Recognition of a Vibrio GrlR family protein by an antibody Fv

A tryptophan in a surface loop is the most distinctive residue of this site on the target, a GrlR family regulatory protein from Vibrio. Its broad indole ring offers a platform for nonpolar side chains. The structures and binding outcomes described here are all computed predictions, and none is an experimental finding.

Target sequence: MKEGIYQVSFLSSQCICGQGILVIKDGSVNGGDSGFIYSGKLYDRQGKCHVELMVKQWNERAESIFGAIDQFQLTLEANRVGDDHFTATGCIFNWPQARLTIEGQYLAQAA

Starting antibody Fv: VH: QVQLQQSGAELVRPGTSVKVSCKASGYTFTSFLMEWIKQRPGQGLEWIGVIAPRLGLTNYNEKFRVKATLTADKSSSTAYMQLSSLTSDDSAVYFCARGKLNYWGQGTLVTVSA VL: DIVMTQAAPSVPVTPGESVSISCRSSKSVDNFFFEPRVFWFLQRPGQSPQVLIYRNSKRFSGVPDRFSGSGSGTAFTLRISRVEAEDVGVYYCMQDWFGLSTFGSGTRLEIK

Structure prediction before any mutation:
């Protein structure tokens, strides 16, 4: 996964549910949007790029795609789509029905 | 005012099913989780599971994954819990509660008579 | 699964005294990023449970300030200062880490 600053979109099976900024550097993934902050790691396992992303509400007025859930962990598998895009698909840890996709677009080099 | 009004007491036979309703009012039904809790007489609270009404997504305590089925009807702002293959161990009061468990229904007594 | 343990099934108290109720989790329910999502409920006889404390230490609206919650990691405490007769009932701790909730076994507050 190319290191850098990405615009990301969060998608459920029914809608585009939010947009934010993600920074990928040194195996770490960090970022936020108008309602939530993110912190996590990416790592290779069995030839696949895996992401574990912790998500926490910072803005009490923000709504998650799951109602009143204000902190959760995502377990995702990421795939590159050309040089400047990725998709990541997975679910909330311990809630397999709660699936989402993150789509990322490279914006800039991280410092 | 947030209110959760549950259906009335049920007296049912072993081996049958029962469906308990929980009608929500005073808030946007699809913006909050609905949780279900079991309490046997004189016993503690057991979490059964949760439903996210917007997408109909459910998650369960493993003990109840086969026993309970959670559904929601957005048009009536009503959550449902169906209990199947009833036994005397299922005799209890069942509560619905809105996410973060800050609002509870009054409870529904289910009695499974031998 | 995270098990919540309330080792004391009952705690006797004299009205006007203070009391602490303990709850332990089988795994840590916080980290450098996540805050503990531990709740405390009171169930009076014949009533539905009511929330007292959410997110470890925050009092729910209308709860008297003589109720306070604290703790981190695996150990959590509800403190009740100047116990009143209306405080009798069963107190439950609960965690909802990652949306899978588990309750403690309950601690009955009894007037001596």
């Amino acid at each position: 996964m190319k290191e850098g600053i990405y615009q990301v979109s969060f998608l459920s099976s029914q809608c585009i549910c939010g947009q934010g900024i993600l920074v990928i550097k040194d195996g770490s993934v960090n970022g936020g949007d108008s309602g939530f902050i993110y912190s996590g790691k990416l790592y290779d396992r069995q030839g696949k790029c895996h992401v574990e992303l912790m998500v926490k509400q910072w803005n009490e007025r923000a709504e998650s795609i799951f109602g009143a859930i204000d902190q959760f962990q995502l377990t995702l598998e990421a795939n590159r789509v050309g040089d400047d895009h990725f998709t990541a698909t997975g679910c909330i840890f311990n809630w397999p029905q709660a699936r989402l996709t993150i789509e990322g677009q490279y914006l800039a080099q991280a410092a | 005012q947030v209110q959760l009004q549950q259906s009335g007491a049920e007296l049912v036979r072993p081996g049958t099913s029962v469906k308990v309703s929980c009608k929500a009012s005073g808030y946007t039904f699809t913006s909050f989780l609905m949780e279900w809790i079991k309490q046997r007489p004189g016993q503690g609270l057991e979490w059964i599971g949760v439903i996210a009404p917007r997408l109909g997504l459910t998650n369960y305590n493993e003990k109840f994954r086969v026993k309970a089925t959670l559904t929601a009807d957005k048009s009536s702002s009503t959550a449902y819990m169906q209990l199947s293959s009833l036994t005397s161990d299922d005799s209890a009061v069942y509560f619905c509660a809105r996410g973060k468990l800050n609002y509870w229904g009054q409870g529904t007594l289910v009695t499974v008579s031998a | 699964d995270i098990v919540m343990t309330q080792a004391a099934p009952s705690v006797p108290v004299t009205p006007g005294e203070s009391v602490s109720i303990s709850c332990r989790s089988s795994k840590s329910v916080d980290n450098f990023f996540f805050e503990p999502r531990v709740f405390w409920f009171l169930q009076r006889p014949g009533q539905s449970p009511q929330v007292l404390i959410y997110r470890n230490s925050k009092r729910f609206s209308g709860v008297p300030d003589r109720f306070s919650g604290s703790g981190s990691g695996t150990a959590f405490t509800l403190r009740i200062s100047r116990v009143e007769a209306e405080d009798v009932g069963v107190y439950y701790c609960m965690q909802d880490w990652f949306g899978l909730s588990t309750f403690g076994s309950g601690t009955r507050l009894e007037i001596k």

Binder residues carry H: for the heavy chain or L: for the light chain, numbered sequentially along each, while target residues have no prefix. At the start, H:V50, H:A52, H:L57 and H:N59 of CDR-H2 gather around the tryptophan, W95. In CDR-L1, L:F32, L:F33 and L:F34 cover the strands around M54, and H:K100, L:R37 and L:R55 form salt bridges with D70.

For H:N59Y with L:F32H, predicted binding deteriorates relative to the starting design. The tyrosine preserves the asparagine's hydrogen bond to the N94 backbone and its contact with W95, but the histidine only grazes M54, where the phenylalanine lies snugly. Poorer cover of the methionine may contribute, although the mutations are not tested apart.

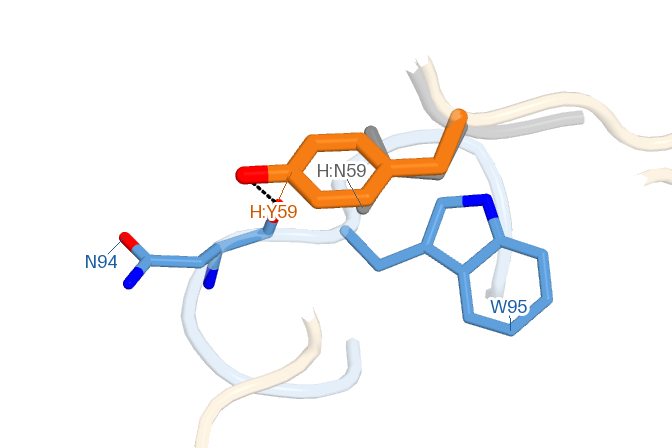
H:N59Y beside N94 and W95, with the old side chain gray, the new one orange and target residues blue. The close-ups each come from a single predicted structure, whose polar contacts are dashed; the text goes by what most predictions agree on, which may be fewer bonds.

As for H:L57I, H:G99S and L:D96R, the binder is predicted to end up binding better. The branched isoleucine stays against W95 and Q97, exchanging F66 and A98 for S13, while H:T30 and H:R54 gain hydrogen bonds to Q14. The serine in CDR-H3 only brushes A68, and the arginine in CDR-L3 finds no lasting partner. The gain may reflect a resettling of the heavy-chain loops. All three mutations are carried forward as the running best.

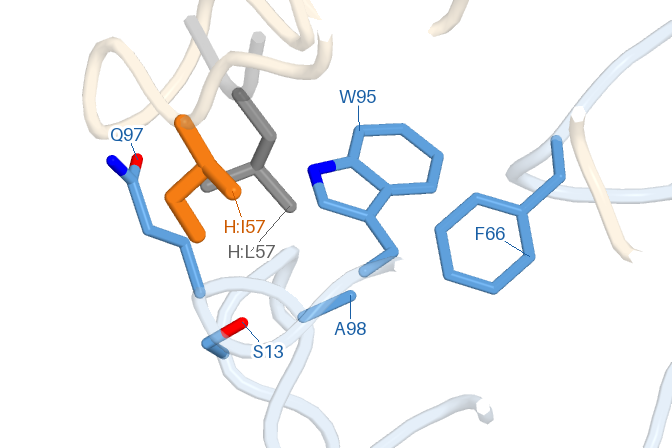
H:L57I among target residues S13, F66, W95, Q97 and A98.

The pair H:L55E and L:E35D has a computed effect favorable for binding. In CDR-H2, a leucine resting on S13 becomes a glutamate that hydrogen-bonds to S12 and lies along Q14 and F66, plausibly a better match for this partly polar edge. The shorter aspartate in CDR-L1 retains the salt bridge to K56 and the backbone hydrogen bond to Q71. Both mutations join the running best.

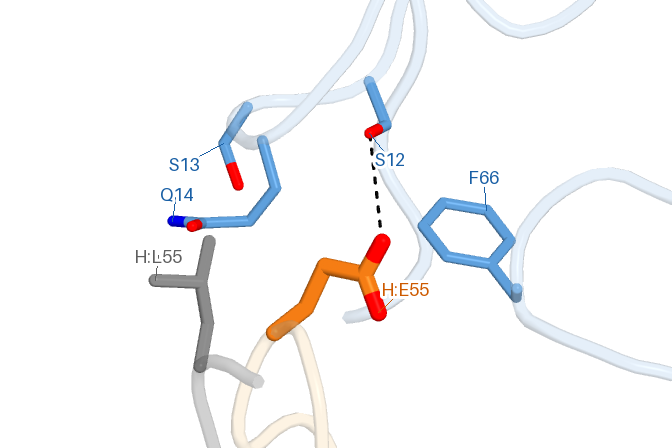
H:L55E with target residues S12, S13, Q14 and F66.

With H:N59P, L:Y54W and L:R55I, the modelled complex seems far more loosely bound. No reliable binding geometry emerges, so only the former contacts offer clues. Proline cannot donate the asparagine's hydrogen bond to the N94 backbone. The light-chain mutations remove a framework tyrosine that hydrogen-bonds to E60 and a CDR-L2 arginine that pairs with its charge.

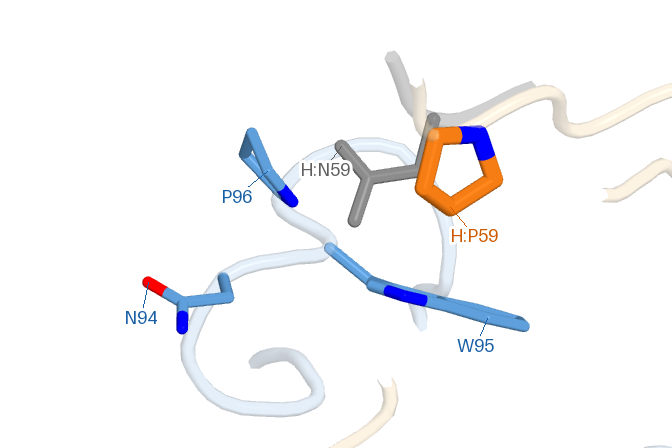
H:N59P with target residues N94, W95 and P96.

The mutant combining H:L33N, H:E55L, H:S99G and L:D35E behaves in prediction as a severely compromised binder. In CDR-H1, H:L33 gives up nonpolar contact with I69 and W95, and the asparagine bonds instead to the backbone of F66 and G67. The other mutations restore starting residues, removing the hydrogen bond to S12 while preserving the bridge to K56. The loss cannot be assigned to any one of them.

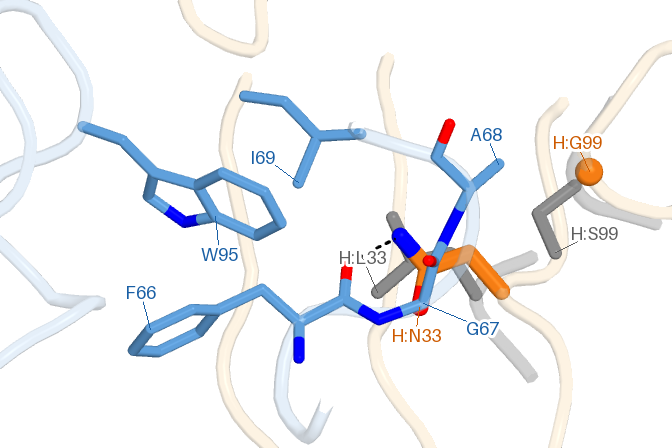
H:L33N and H:S99G with target residues F66 to I69 and W95.

When binding is examined for H:I57M, L:F34G, L:R37W and L:K58L, the predicted result is a large loss relative to the running best. Glycine leaves nothing in place of the ring that covers M54, Q71, F72 and Q73, and methionine loses the isoleucine's contact with W95. Both gaps in packing are plausible costs. The tryptophan keeps hold of Q71 without bridging to D70, and L:K58L removes only a faint touch on E60.

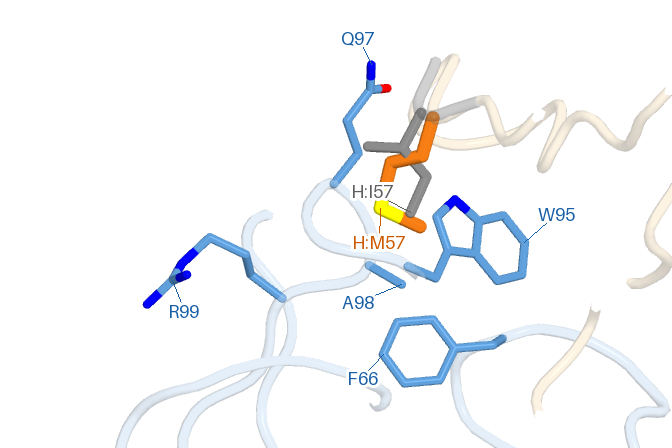
H:I57M with target residues F66, W95, Q97 and A98.

For H:F32Y with H:L33N, predicted binding deteriorates sharply against the running best. Tyrosine sits more fully on A68 than phenylalanine does, while asparagine trades packing on I69 and W95 for a hydrogen bond to the F66 backbone. Elsewhere, H:R54 slips from Q14, H:E55 from F66 and L:F32 from M54, suggesting that in this background the pair unsettles the wider interface.

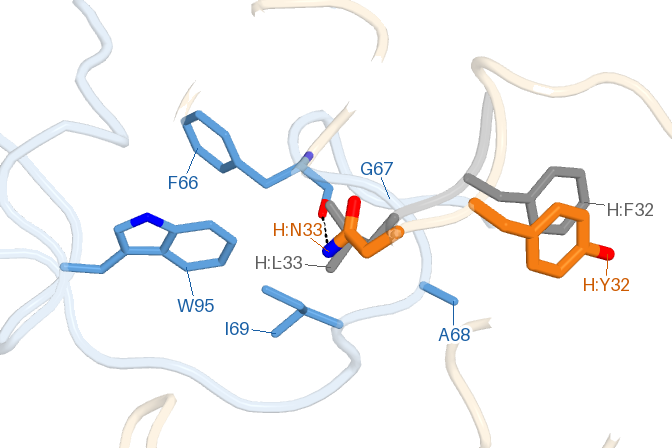
H:L33N and H:F32Y with target residues F66, A68, I69 and W95.

As for H:E55L, L:F32E, L:W97K and L:F98N, the binder is expected to end up binding far worse. L:E32 forms a salt bridge with K56 in place of the ring's contact with M54. In CDR-L3, L:N98 abandons Q73, F93 and N94 for a backbone hydrogen bond to D70, which L:K97 scarcely reaches. The bond to S12 disappears, and the binder shifts, taking H:L33 and H:V50 off W95. The new polar contacts apparently cannot repay the lost packing.

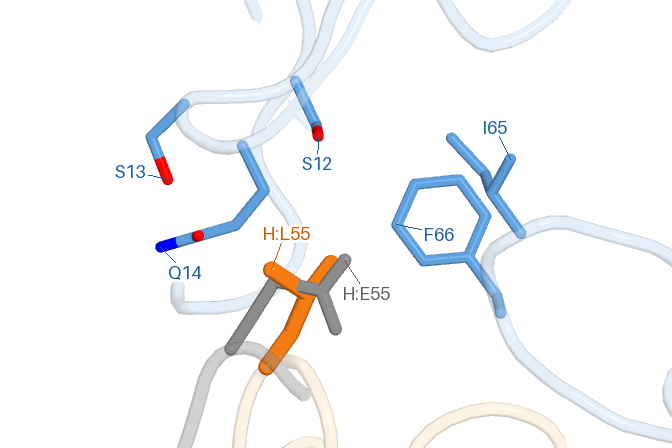
H:E55L with target residues S12, Q14, I65 and F66.

The pair H:N59L and L:F98Y has a computed effect strongly unfavorable for binding. The mutant cannot be placed on the target with confidence, so its contacts are unknown. Both original residues meet N94. Leucine lacks the amide that bonds to the backbone there, and tyrosine adds a hydroxyl to a ring lying against Q73 and F93. Either change could disturb recognition of this loop.

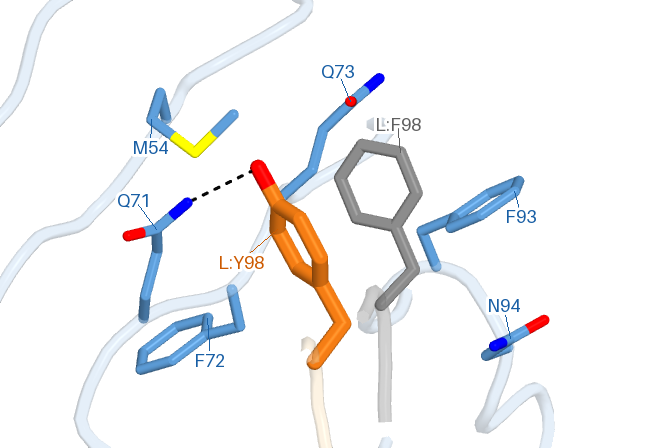
L:F98Y with target residues including Q73, F93 and N94.

With L:D35L, L:R37F and L:K58Y, the modelled complex seems more loosely bound. Leucine forfeits the aspartate's salt bridge to K56 and backbone bond to Q71. Phenylalanine still lies against D70 and Q71 but offers neither charge nor hydrogen bonding, and the tyrosine makes no stable contact. L:R55 also loses its bridge to E60. This charged stretch of the target appears poorly served by so much nonpolar surface.

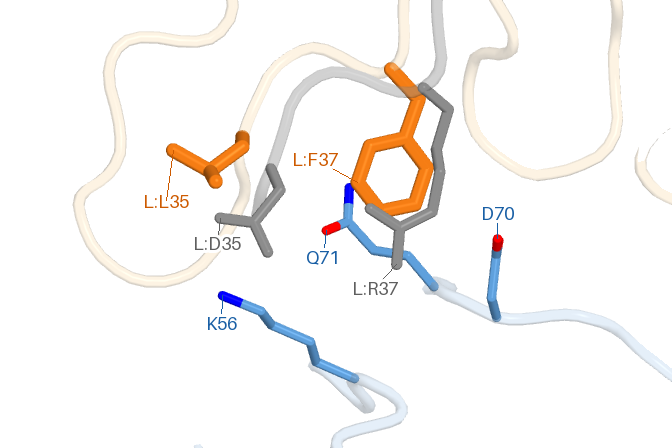
L:R37F and L:D35L with target residues K56, D70 and Q71.

The mutant carrying L:F33L and L:D35E behaves in prediction as a compromised binder. The phenylalanine spans I37, Y38, S39, M54, V55 and K56, whereas leucine retains only M54 and the backbone hydrogen bond to K56. Because glutamate preserves the aspartate's polar contacts, the lost reach of the flat ring across the strands is the likelier cause.

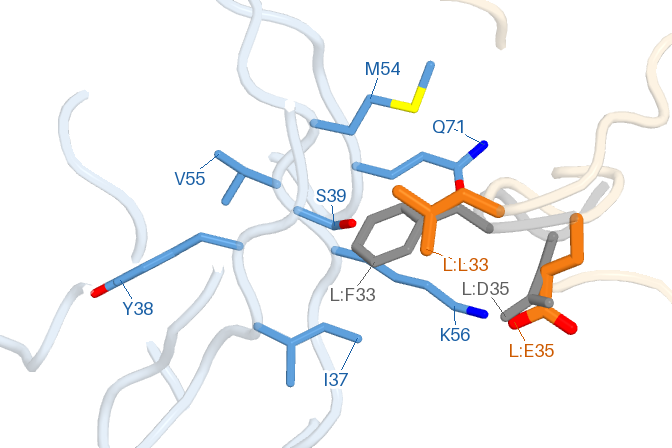
L:F33L and L:D35E with target residues I37 to S39, M54 to K56 and Q71.

When binding is examined for H:L33Y, H:T58D and L:W97L, the predicted result is a large loss, with no trustworthy arrangement of the complex. Tyrosine may crowd the space that leucine fills beside I69 and W95. Aspartate brings a charge to a position that hydrogen-bonds to W95 and Q97. The replaced tryptophan only skims Q71, though it could support its own loop.

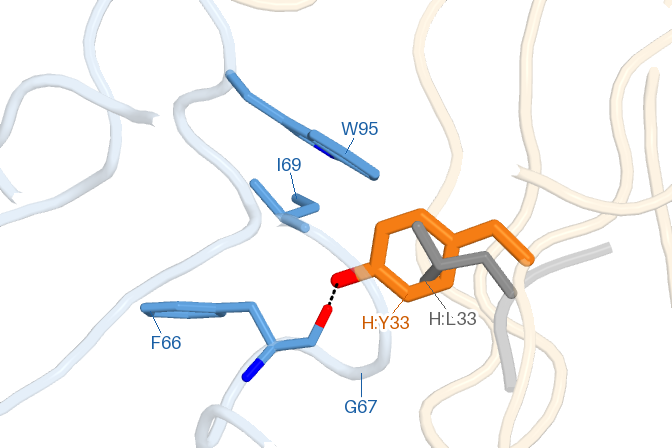
H:L33Y with target residues F66, G67, I69 and W95.

For H:E55D, H:I57V and L:D35T, predicted binding deteriorates relative to the running best. The shorter acid bonds to S13 and Q14 instead of S12 and no longer reaches F66. Valine holds W95 and Q97 but releases F66 and A98. Threonine keeps the backbone bond to Q71 without the bridge to K56. Small sacrifices of reach and charge seem to add up.

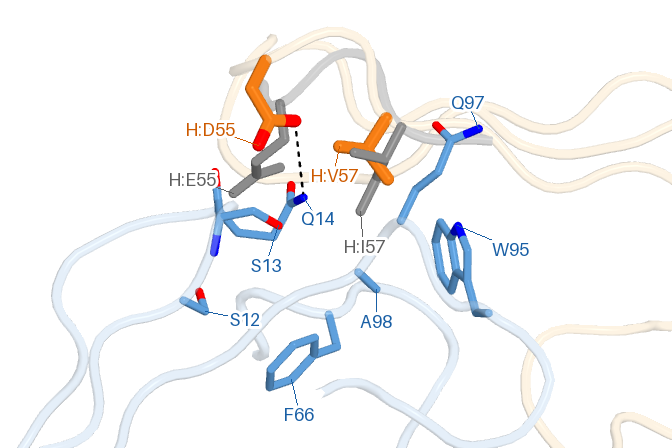
H:I57V and H:E55D with target residues S12 to Q14, F66, W95, Q97 and A98.

As for H:F32Y, H:L33N, L:V29L and L:N31H, the binder is predicted to end up binding better. As before, H:Y32 settles on A68, and H:N33 leaves I69 and W95 to bond to the F66 backbone. That pair alone fares far worse on the same running best, so the two CDR-L1 mutations together make the difference. Their own contacts do not explain it, since L:29 stays clear of the target and L:31 hardly meets M54, before or after. An indirect effect on loop shape is possible, as H:R54, H:E55 and L:F32 now keep their partners. All four mutations are carried forward.

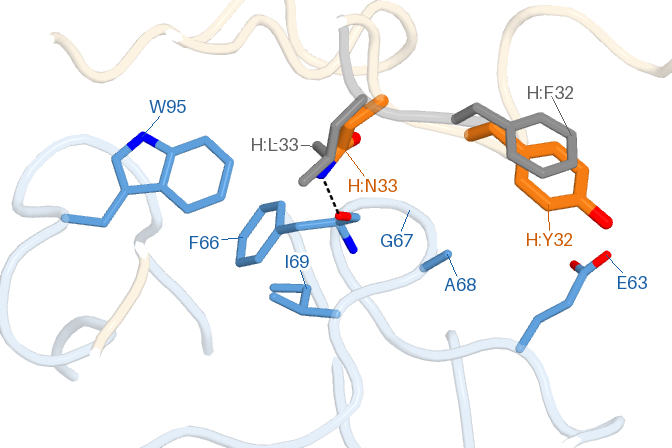
H:L33N and H:F32Y with target residues E63, F66 to I69 and W95.

The pair H:Y32I and L:F98L has a computed effect strongly unfavorable for binding. Each replaces an aromatic ring with a smaller aliphatic group. Isoleucine scarcely reaches A68, and leucine keeps F93 but loses N94. H:E55 also parts from F66 and loses its bond to S12, so one or both rings may help seat the binder as a whole.

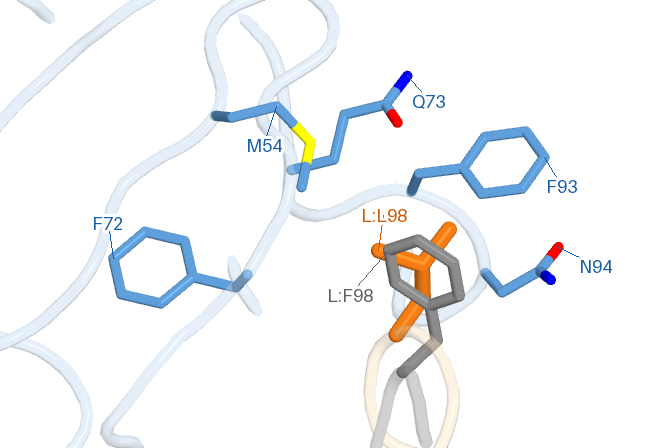
L:F98L with target residues including Q73, F93 and N94.

With H:N33L, H:E55L, H:I57L and L:D35E, all returns to starting residues, the modelled complex seems more loosely bound. H:L33 regains W95 at the expense of the bond to F66, and H:L55 moves from S12 and F66 toward S13. H:L57 retains only Q97, while L:E35 still pairs with K56. A weaker hold around F66 is a reasonable explanation.

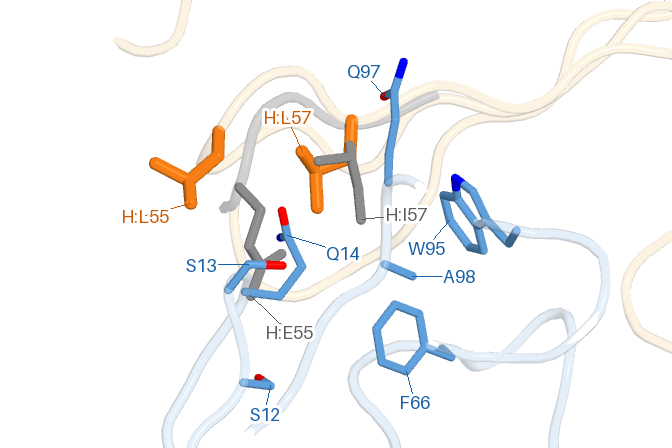
H:I57L and H:E55L with target residues S12 to Q14, F66, W95, Q97 and A98.

The mutant carrying L:F32E, L:V38L and L:W97M behaves in prediction as a compromised binder. Glutamate loses the phenylalanine's contact with M54 and finds no replacement, consistent with a carboxylate being a poor neighbor for methionine. L:38 remains away from the target and L:97 remains marginal at Q71, although either could act within the antibody. L:F98 also loses touch with N94.

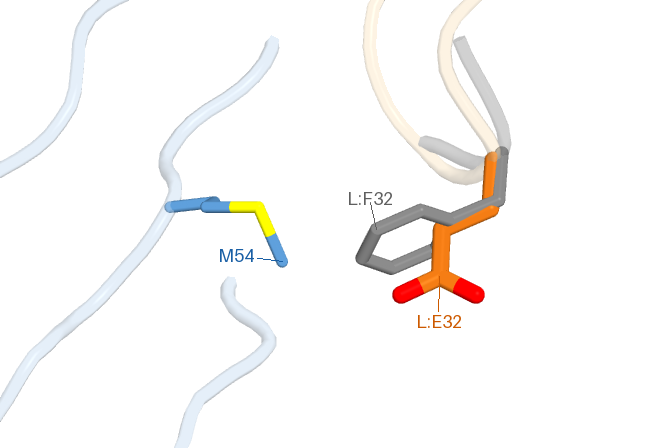
L:F32E with target residue M54.

When binding is examined for L:R37D with L:F60H, the predicted result is approximate parity with the running best, which is retained. The arginine's salt bridge to D70 and hydrogen bond to Q71 give way to an acid close to the like charge of D70. L:60 engages the target in neither form. The contacts do not explain this tolerance, which cautions against treating the bridge as essential.

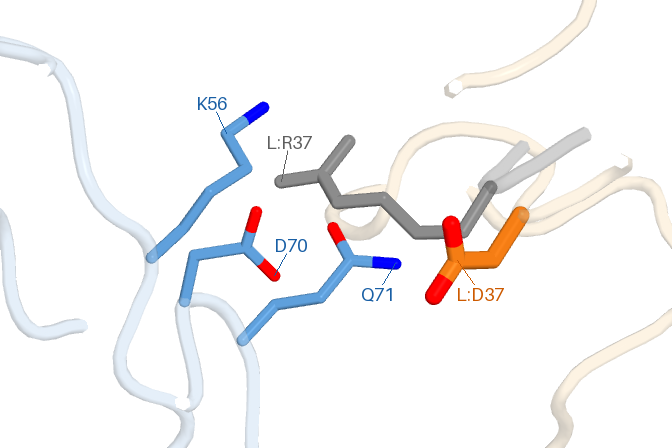
L:R37D with target residues K56, D70 and Q71.

The best design overall carries H:F32Y, H:L33N, H:L55E, H:L57I and H:G99S together with L:V29L, L:N31H, L:E35D and L:D96R. It is predicted to bind far better than the starting design, through a confidently modelled interface.

Its sequence: VH: QVQLQQSGAELVRPGTSVKVSCKASGYTFTSYNMEWIKQRPGQGLEWIGVIAPREGITNYNEKFRVKATLTADKSSSTAYMQLSSLTSDDSAVYFCARSKLNYWGQGTLVTVSA VL: DIVMTQAAPSVPVTPGESVSISCRSSKSLDHFFFDPRVFWFLQRPGQSPQVLIYRNSKRFSGVPDRFSGSGSGTAFTLRISRVEAEDVGVYYCMQRWFGLSTFGSGTRLEIK

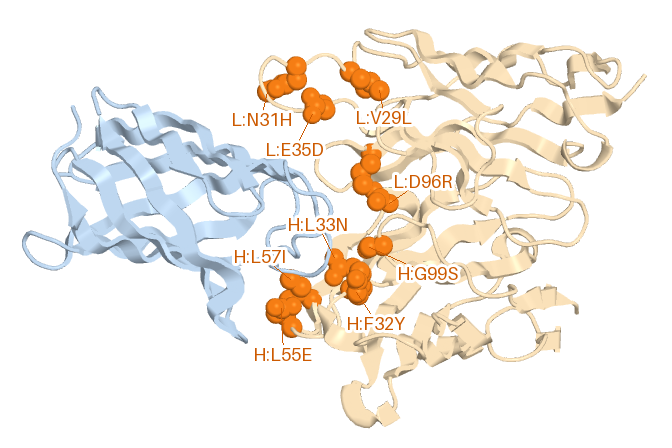
The whole final complex, with the target pale blue, the binder pale orange and side chains that differ from the start as orange spheres.

On the heavy-chain side, the predictions favor compact nonpolar residues around W95, namely H:V50, H:A52 and an isoleucine at H:57 that also reaches F66 and A98. H:T58 and H:N59 secure the same target loop with hydrogen bonds, and glutamate at H:55 has the length and polarity to join S12 with F66. Tyrosine at H:32 and asparagine at H:33 suit A68 and the F66 backbone, but are favored only in the company of L:L29 and L:H31.

On the light-chain side, they favor phenylalanines at L:32, L:33 and L:34 over the strands around M54, another at L:98 against F93, and an aspartate at L:35 facing K56. L:Y54, L:R55 and L:K58 supply polar partners for E60, while the charge at L:37 appears negotiable. Although the evidence comes from combined mutations, the predictions argue against shrinking the interface rings or making those phenylalanines polar, shortening H:55 and H:57, and replacing H:N59. A new salt bridge is not expected to make up for lost packing around M54 and W95.